# Side-chain changes in an antibody Fv modelled against a DUF4926 domain-containing protein

The target is a DUF4926 domain-containing protein, and the sequence used here may be just one domain of it. Its site combines strand residues with adjoining loops and a short helical stretch. The binder is an antibody Fv with heavy (HC) and light (LC) variable domains, each numbered sequentially along the chain shown. All structures and outcomes are computed, and none has been confirmed by experiment.

Target sequence: MNLLQAYEVVDSIYLLILDSAGKKALVVDTTDNGSVALLFETYEEETKVLNIAYNDRWNAIEVTVGVE

Starting Fv: VH: EVQLVESGGGLVQPGGSLRLSCAASGFTFRYYLLSWVRQAPGKGLEWVATISIIGDKIYYLDSVKGRFTISRDSSKNTLYLQMNSLRAEDTAVYYCAPERPGGFEYWGQGTLVTVSS VL: DIQMTQSPSSLSASVGDRVTITCKASQNVSKYLAWYQQKPGKAPKTLIYLASNLATGVPSRFSGSGSGTDFTLTISSLQPEDFATYFCLQTYSEPLTFGQGTKVEIK

Modelled complex:
């Protein structure tokens, strides 16, 4: 599964995008075009998704992306 | 030039109330969890409370639950802590701490609360 | 509640030394671990977030590693301004909990 595919199927206002290499973390507001634009400026659409989980503290879907 | 300025601390008698404020400039609280963290004189750091991005989830240290109320005002870019029924053990410097995933990104300078007869 | 235990509680080191501080969580905290520096009379300063991410403006001699329960802060070449107390924090679950601190002193 790649990042664009994950983005299209998650049903959450907020996403936490975590880099598996520990490089960065993004909080994405999926209802805000600027926030979504920053997501895809930061990571390629084809970026591999390693894990998807709910994060209760953030009330957000946590998406872990790989740097291959 | 990120700045966080806490205010509202002071000397108060046991049972009294104080309201702390933390105003941010140079960035917006918009996508942050916001926390208060305190440090008693000569002691370590102690987490007090956290409020979620939109305020729908709020968490308190057990010893302050029912006495303290955390809130945020996005229009003023400000975090608050209403402290009621204050006790001597609440004496500490109180820090405002905006959180990104994996930790507090910034810390304020702190505001001193002294609870003493 | 998740308990955070730092080792050592204090250490003495010389300028130029490599310094390693560890933090152990009583439960898995994933990568939700941060490191802070505090000097007497000052607010804490953020060094590392998400276990290994260097905060803005922090010198590259600082690094963090680990996941799960075992975490390390490393200072590759200690500088005079690095003599301070260091704390870890877990942000995996409430209550958020700090380690007891590690005081780094001049030898």
């Amino acid at each position: 599964m790649n990042l664009l595919q994950a983005y299209e199927v998650v049903d959450s206002i907020y996403l936490l995008i975590l880099d598996s290499a520990g490089k960065k973390a993004l909080v994405v507001d999926t209802t805000d075009n600027g926030s979504v634009a920053l997501l895809f400026e930061t990571y390629e659409e084809e970026t591999k998704v390693l894990n998807i989980a709910y994060n209760d503290r953030w009330n957000a879907i946590e998406v872990t992306v790989g740097v291959e | 030039e990120v700045q966080l300025v806490e205010s509202g601390g002071g000397l108060v008698q046991p049972g009294g109330s104080l309201r702390l404020s933390c105003a941010a400039s140079g960035f917006t609280f918009r996508y942050y969890l916001l926390s208060w963290v305190r440090q008693a004189p000569g002691k370590g750091l102690e987490w007090v409370a956290t409020i979620s991005i939109i305020g729908d989830k709020i968490y308190y240290l057990d010893s302050v639950k029912g006495r303290f109320t955390i809130s945020r005002d996005s229009s003023k870019n400000t975090l608050y802590l209403q402290m009621n029924s204050l006790r001597a053990e609440d004496t500490a410097v109180y820090y405002c701490a905006p959180e990104r995933p994996g930790g507090f990104e910034y810390w304020g300078q702190g505001t001193l609360v002294t609870v003493s007869s | 509640d998740i308990q955070m235990t730092q080792s050592p509680s204090s250490l003495s080191a010389s300028v130029g030394d490599r310094v390693t501080i560890t933090c152990k969580a009583s439960q898995n905290v994933s990568k939700y671990l941060a490191w802070y520096q505090q000097k007497p009379g000052k607010a804490p300063k953020t060094l590392i977030y998400l276990a290994s991410n260097l905060a803005t403006g922090v010198p590259s001699r600082f690094s963090g590693s680990g996941s799960g329960t075992d975490f390390t802060l490393t200072i590759s070449s200690l500088q005079p301004e690095d003599f301070a107390t260091y704390f870890c924090l877990q942000t995996y679950s409430e209550p958020l909990t700090f380690g007891q601190g590690t005081k780094v002193e001049i030898k």

In the starting model, HC Y31, I53 and P101 lie against a surface formed by target Y14, A25, V27 and W58. Target R57 forms salt bridges with HC E99 and LC E94, while LC Y32 hydrogen-bonds to target N55 and E62. Each variant is made from, and compared with, the working design, meaning the best design up to that point.

## HC R100→Y

Changing HC R100 in CDR-H3 to tyrosine improves predicted binding. The arginine hydrogen-bonds to the backbone of target A25. Tyrosine keeps that bond, adds one to the V27 backbone and lies against target K24, A25 and V27. Elsewhere, HC E105 gains a salt bridge with target K24, and HC K57 loses its hydrogen bond to target Y54. The ring probably helps by covering nonpolar surface, and removing a positive charge near K24 may contribute. This variant becomes the working design.

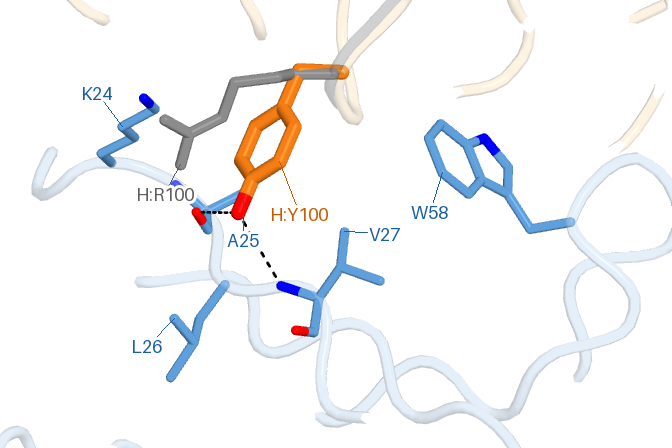
HC R100→Y beside target K24, A25, V27 and W58, with the old side chain in gray, the new one in orange and target residues in blue. Dashes in these pictures mark polar contacts in a single prediction; the text counts only contacts that most of the models share.

## HC Y31→F/I53→L

The variant with HC Y31→F in CDR-H1 and I53→L in CDR-H2 is a better predicted binder. Phenylalanine retains the tyrosine's contacts with target V27 and D29 but not with Y14, and leucine rests against target Y14 and W58 as isoleucine does. Shedding a hydroxyl or reshaping the aliphatic side chain could suit this largely nonpolar patch, but the contacts show no clear gain, and neither change can be credited alone. Both are carried forward.

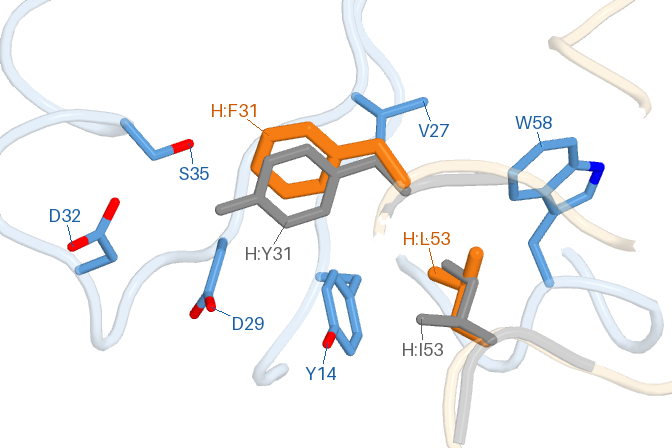
HC Y31→F/I53→L among target Y14, V27, D29 and W58.

## HC F31→M

With methionine in place of HC F31, predicted binding is essentially unchanged. The flexible side chain still meets target D29 but loses the ring's contact with V27. An aromatic residue therefore seems dispensable here, although methionine offers no advantage and F31 stays.

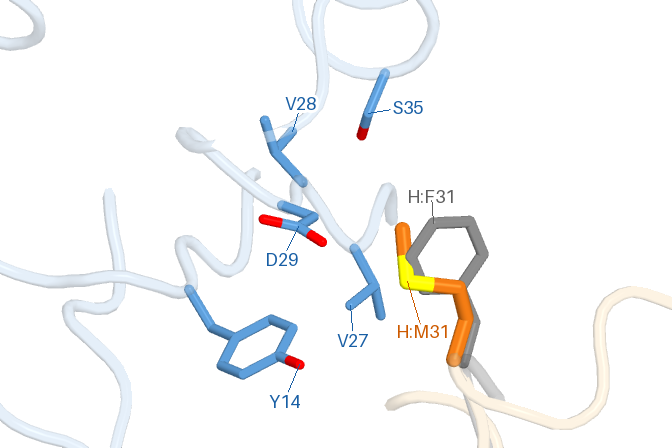
HC F31→M near target Y14, V27 and D29.

## HC T50→D/LC N53→S

Pairing HC T50→D in CDR-H2 with LC N53→S in CDR-L2 is predicted to be harmless but brings no gain. Threonine only grazes target R57, whereas aspartate forms a salt bridge with it. On the LC, serine hydrogen-bonds to the backbone of target G22, where asparagine uses that of K23. Target R57 already has acidic partners, so another may add little. Neither change is kept.

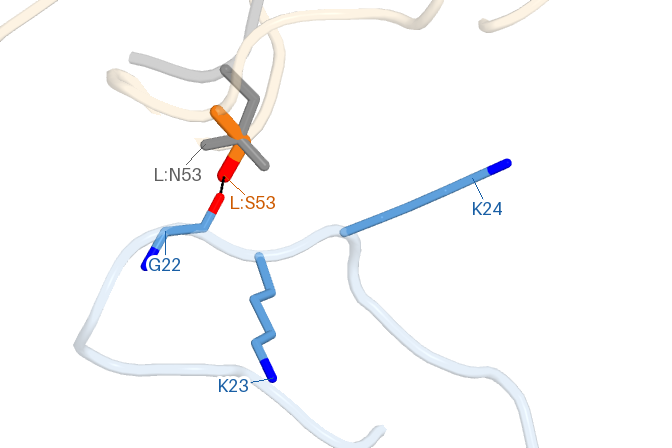
LC N53→S beside target G22, K23 and K24.

## HC L53→M/LC S93→W

Predicted affinity holds steady with HC L53→M and the CDR-L3 change LC S93→W. Methionine takes over leucine's contacts with target Y14 and W58, consistent with a patch that accepts different flexible nonpolar side chains. Tryptophan, despite its size, has no more than the serine's glancing contact with target R57. The working design remains as it is.

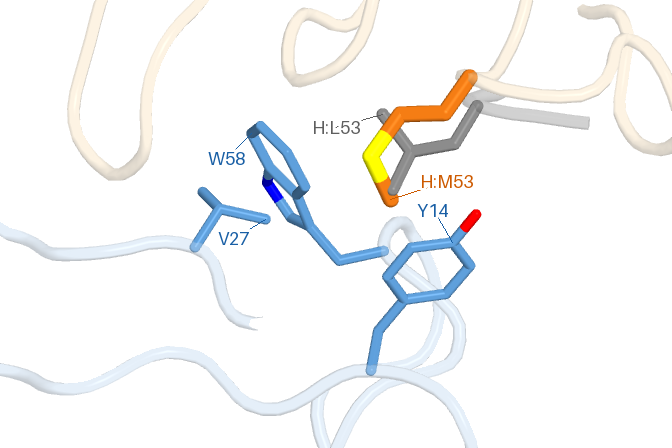
HC L53→M with target Y14, V27 and W58.

## HC L53→Y/LC S93→E

Combining HC L53→Y with LC S93→E gives a poorer predicted binder. Tyrosine gives up leucine's packing against target Y14 and W58 and only brushes W58 and N59. The glutamate makes no lasting contact, even though the serine it replaces lies near target R57. A rigid ring too large for leucine's place is a plausible cause, but the glutamate's share is unknown. Both changes are dropped.

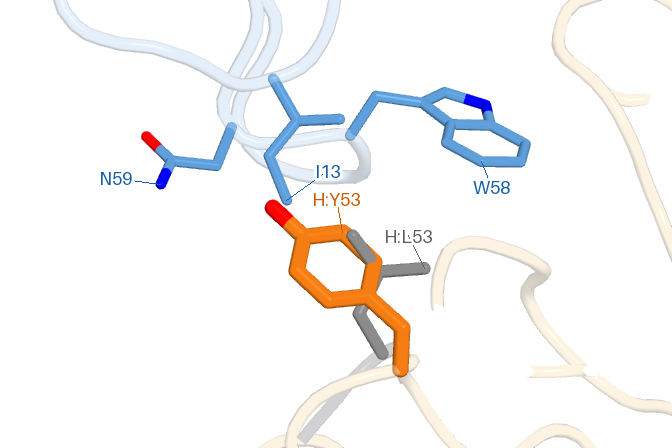
HC L53→Y near target I13, W58 and N59, with the old binder superimposed on the new pose.

## HC L33→I/LC E94→D

HC L33→I in CDR-H1 and LC E94→D in CDR-L3 together leave predicted binding about where it was. Isoleucine meets target W58 just as leucine does. The shorter aspartate preserves the salt bridge to target R57 while losing the glutamate's packing against it, which suggests that charge matters more than reach at LC 94. The pair is not adopted.

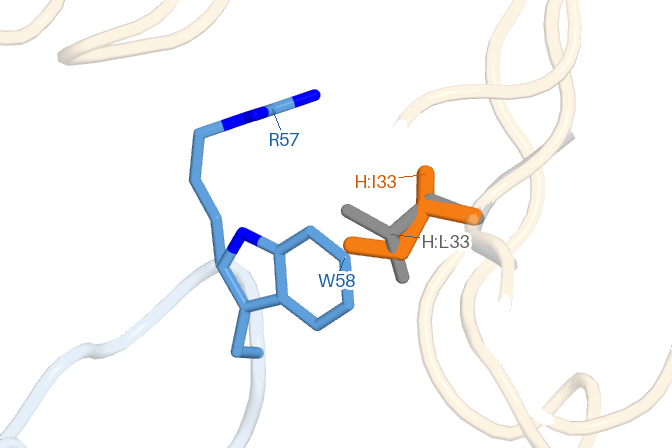
HC L33→I beside target R57 and W58.

## HC L53→T/LC E94→R

On introducing HC L53→T and LC E94→R, predicted affinity falls sharply. The model cannot place this variant on the target with confidence, so its contacts cannot be read. Arginine replaces an acidic partner of target R57 with a like charge, and threonine offers less nonpolar surface than leucine to target Y14 and W58. Either could be responsible, and both are discarded.

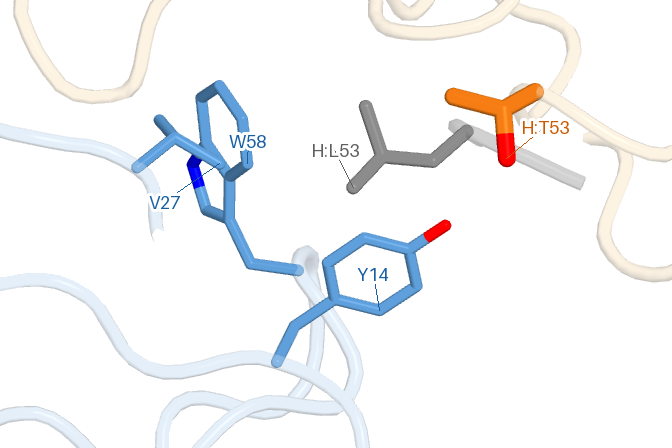
HC L53→T with target Y14, V27 and W58, the variant being superimposed on the earlier design's pose.

## HC P101→R

Replacing HC P101 in CDR-H3 with arginine is predicted to be very harmful. Proline nestles among target L16, A25, V27 and W58, and of these arginine reaches only A25. Its neighbour HC Y100 also loses its packing against target A25. A long, charged side chain probably fits this hydrophobic hollow badly, and the loop may also depend on proline's rigidity. P101 is retained.

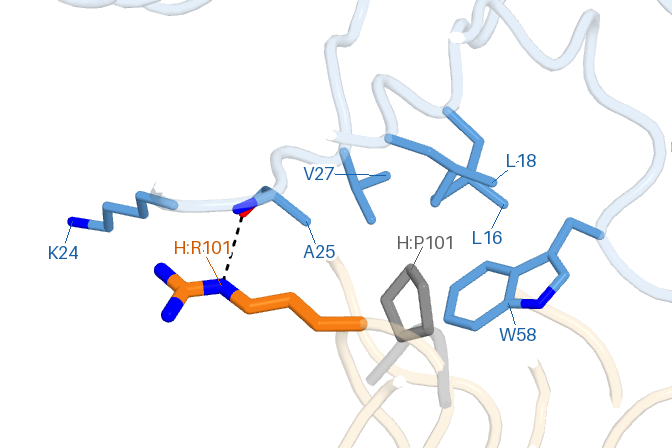
HC P101→R among target L16, A25, V27 and W58.

## HC K57→G/LC T91→S

Predicted binding is little changed by HC K57→G in CDR-H2 with LC T91→S in CDR-L3. Glycine forfeits the lysine's salt bridge and backbone hydrogen bond with target D56, along with its packing against N59. Serine keeps the hydrogen bond to target R57, which comes from the LC backbone and so needs no particular side chain. The lysine's contacts appear to be worth little on balance, perhaps because water competes for them. The variant is not carried forward.

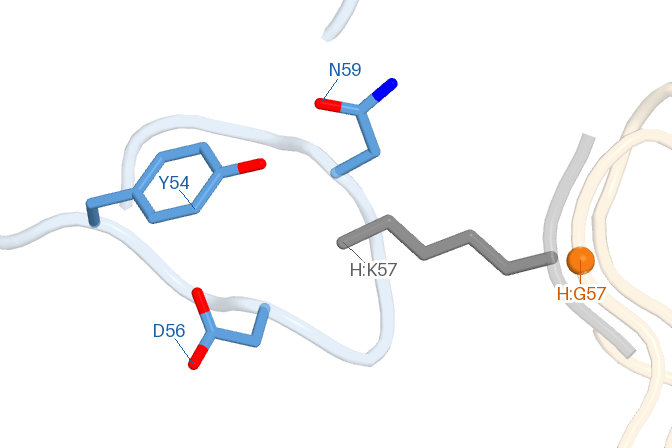
HC K57→G near target Y54, D56 and N59.

## HC P101→Y/LC S52→Y

A much poorer predicted binder results from HC P101→Y together with LC S52→Y in CDR-L2. The HC tyrosine still meets target L16, A25 and W58, but it loses V27 and extends to E62, where it forms a hydrogen bond. Meanwhile LC Y32 loses its bond to target N55 and its packing against E62. LC 52 goes from no stable contact to skimming target A21. Crowding at HC 101 is the likelier cause, given the result with arginine, though the pairing leaves this unproven. Neither change is kept.

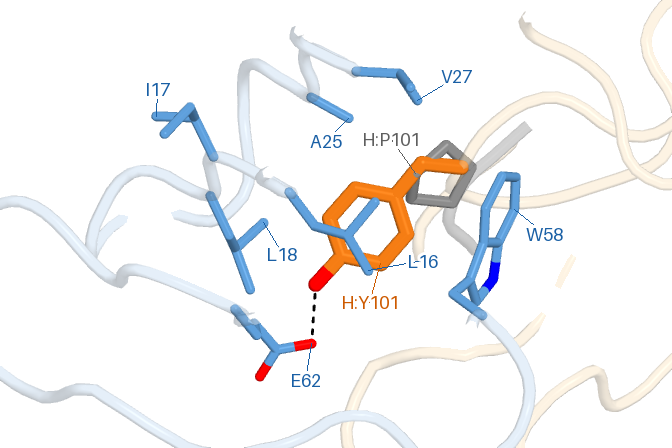
HC P101→Y among target L16, A25, V27, W58 and E62.

## HC Y100→G

Predicted binding is reduced when HC Y100 becomes glycine. In the working design, the tyrosine lies along target A25, L26 and V27 and hydrogen-bonds to the V27 backbone. Glycine loses all of this and makes only faint contact with target W58. The position seems to need a side chain that engages this stretch, and glycine may also loosen CDR-H3. Y100 stays.

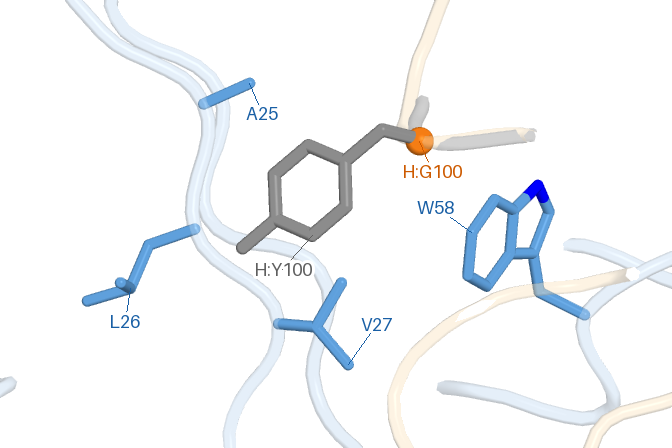
HC Y100→G beside target A25, L26, V27 and W58.

## HC L53→Y/D56→H

Two CDR-H2 changes, HC L53→Y and D56→H, cause predicted affinity to fall steeply. The Fv shifts on the target, and the tyrosine lands on target I13 instead of Y14 and W58. Histidine loses the aspartate's hydrogen bond to target N59. In CDR-H1, HC R30 loses its salt bridge with target D32, and HC F31 moves from target V27 and D29 to I13 and Y14. Both variants carrying HC Y53 fare worse, which points to its bulk, but neither tests it alone. The pair is rejected.

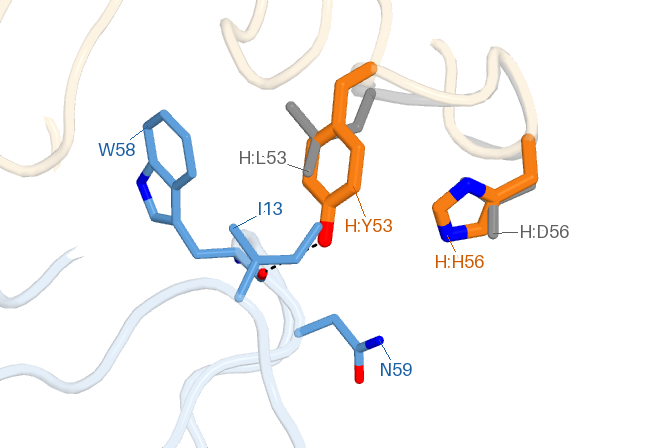
HC L53→Y/D56→H near target I13, W58 and N59, with the old binder superimposed on the new pose.

## HC I58→T/Y100→N

The combination of HC I58→T in CDR-H2 and Y100→N is predicted to be harmless. HC 58 has no persistent target contact with either side chain. Asparagine gives up the tyrosine's contacts along target A25 to V27, but it rests against K24 and hydrogen-bonds to the A25 backbone. HC Y32, HC E105 and LC Y49 also gain contacts with target K24. These may offset the missing ring, so HC 100 apparently need not be aromatic. With no net gain, the working design stands.

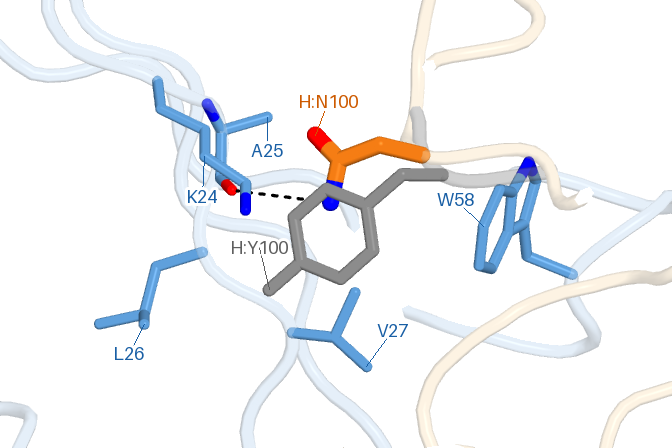
HC Y100→N beside target K24, A25, L26 and V27.

## HC E99→D/LC Y32→R

With HC E99→D in CDR-H3 and LC Y32→R in CDR-L1, predicted binding is greatly reduced. Aspartate keeps the salt bridge to target R57 but loses the glutamate's contact with W58. Arginine forms a salt bridge with target E62, replacing the tyrosine's packing there and its hydrogen bonds to N55 and E62. Charge pairing alone seems a poor substitute for the fit of the original side chains, although the loss cannot be assigned to either change. Both are discarded.

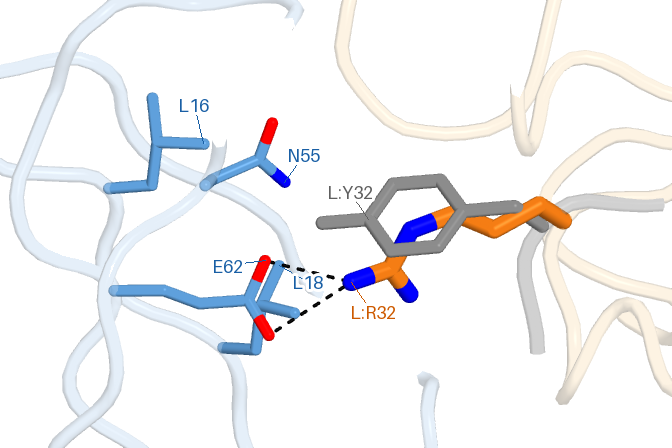
LC Y32→R near target L16, L18, N55 and E62.

## HC L53→P/LC E94→D

HC L53→P with LC E94→D makes an equally good predicted binder. Proline maintains the contacts with target Y14 and W58, and aspartate again holds the salt bridge to target R57. HC R30 and F31 gain contacts with target Y14, while LC Y32 loses its hydrogen bond to target N55. A compact nonpolar ring thus appears acceptable at HC 53, but the variant is not adopted.

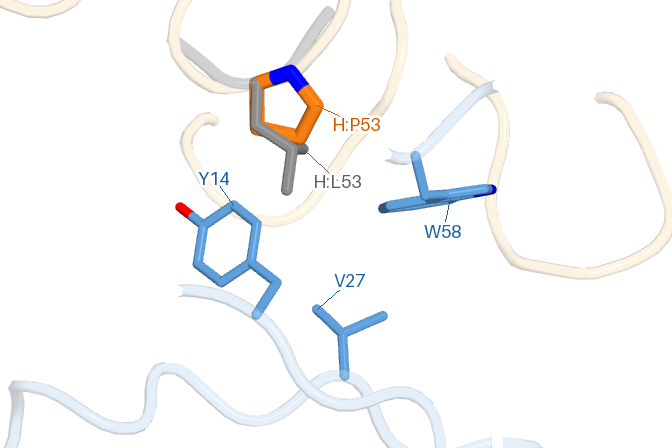
HC L53→P with target Y14, V27 and W58.

## HC K57→R/LC Y49→N

Predicted affinity rises with HC K57→R and the framework change LC Y49→N. The HC arginine keeps the lysine's contacts with target D56 and N59 and restores a hydrogen bond to target Y54. LC 49 goes from a marginal contact with target K23 to no stable contact, and nearby LC N53 now lies against target K24. The guanidinium group may bridge Y54 and D56 better than lysine can, but the LC change could also contribute. Both enter the working design.

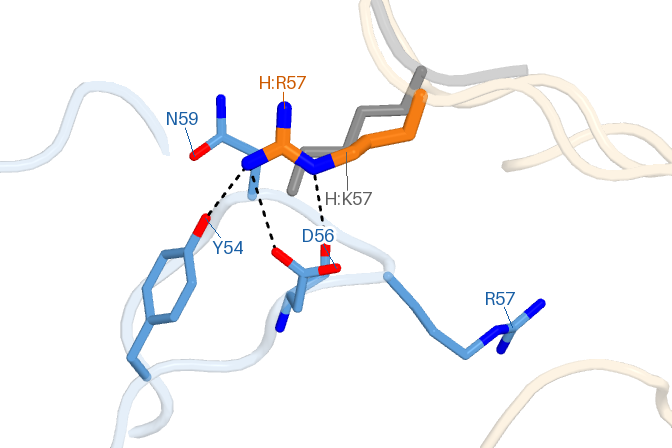
HC K57→R with target Y54, D56, R57 and N59.

## The final design and what the target favors

The best design overall carries HC Y31→F/I53→L/K57→R/R100→Y and LC Y49→N. It is a far better predicted binder than the starting Fv, and its interface is modelled with confidence.

Final Fv: VH: EVQLVESGGGLVQPGGSLRLSCAASGFTFRFYLLSWVRQAPGKGLEWVATISLIGDRIYYLDSVKGRFTISRDSSKNTLYLQMNSLRAEDTAVYYCAPEYPGGFEYWGQGTLVTVSS VL: DIQMTQSPSSLSASVGDRVTITCKASQNVSKYLAWYQQKPGKAPKTLINLASNLATGVPSRFSGSGSGTDFTLTISSLQPEDFATYFCLQTYSEPLTFGQGTKVEIK

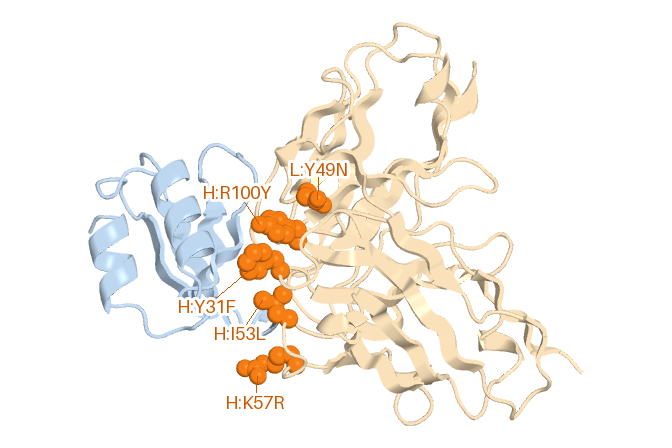
The final complex, with the target in pale blue, the Fv in pale orange and side chains that differ from the start as orange spheres.

The predictions favor close nonpolar packing on target Y14, L16, A25, V27 and W58. Proline suits HC 101, and HC 53 prefers a small or medium nonpolar residue such as leucine, with methionine and proline tolerated. Phenylalanine or methionine serves at HC 31. HC 100 does best with an uncharged side chain that can hydrogen-bond to the target backbone around A25 to V27: tyrosine is supported by a single change, and asparagine is tolerated within a pair.

Around this core, the models favor keeping HC E99 and an acidic LC 94 against target R57, LC Y32 against target N55 and E62, and HC D56 against target N59. Arginine at HC 57 accompanies a predicted gain, although the position also tolerates glycine.

The clearest things to avoid are a large or charged residue at HC 101 and glycine at HC 100. Paired changes also argue against tyrosine or threonine at HC 53 and arginine at LC 32 or LC 94. An added salt bridge does not by itself promise better predicted binding.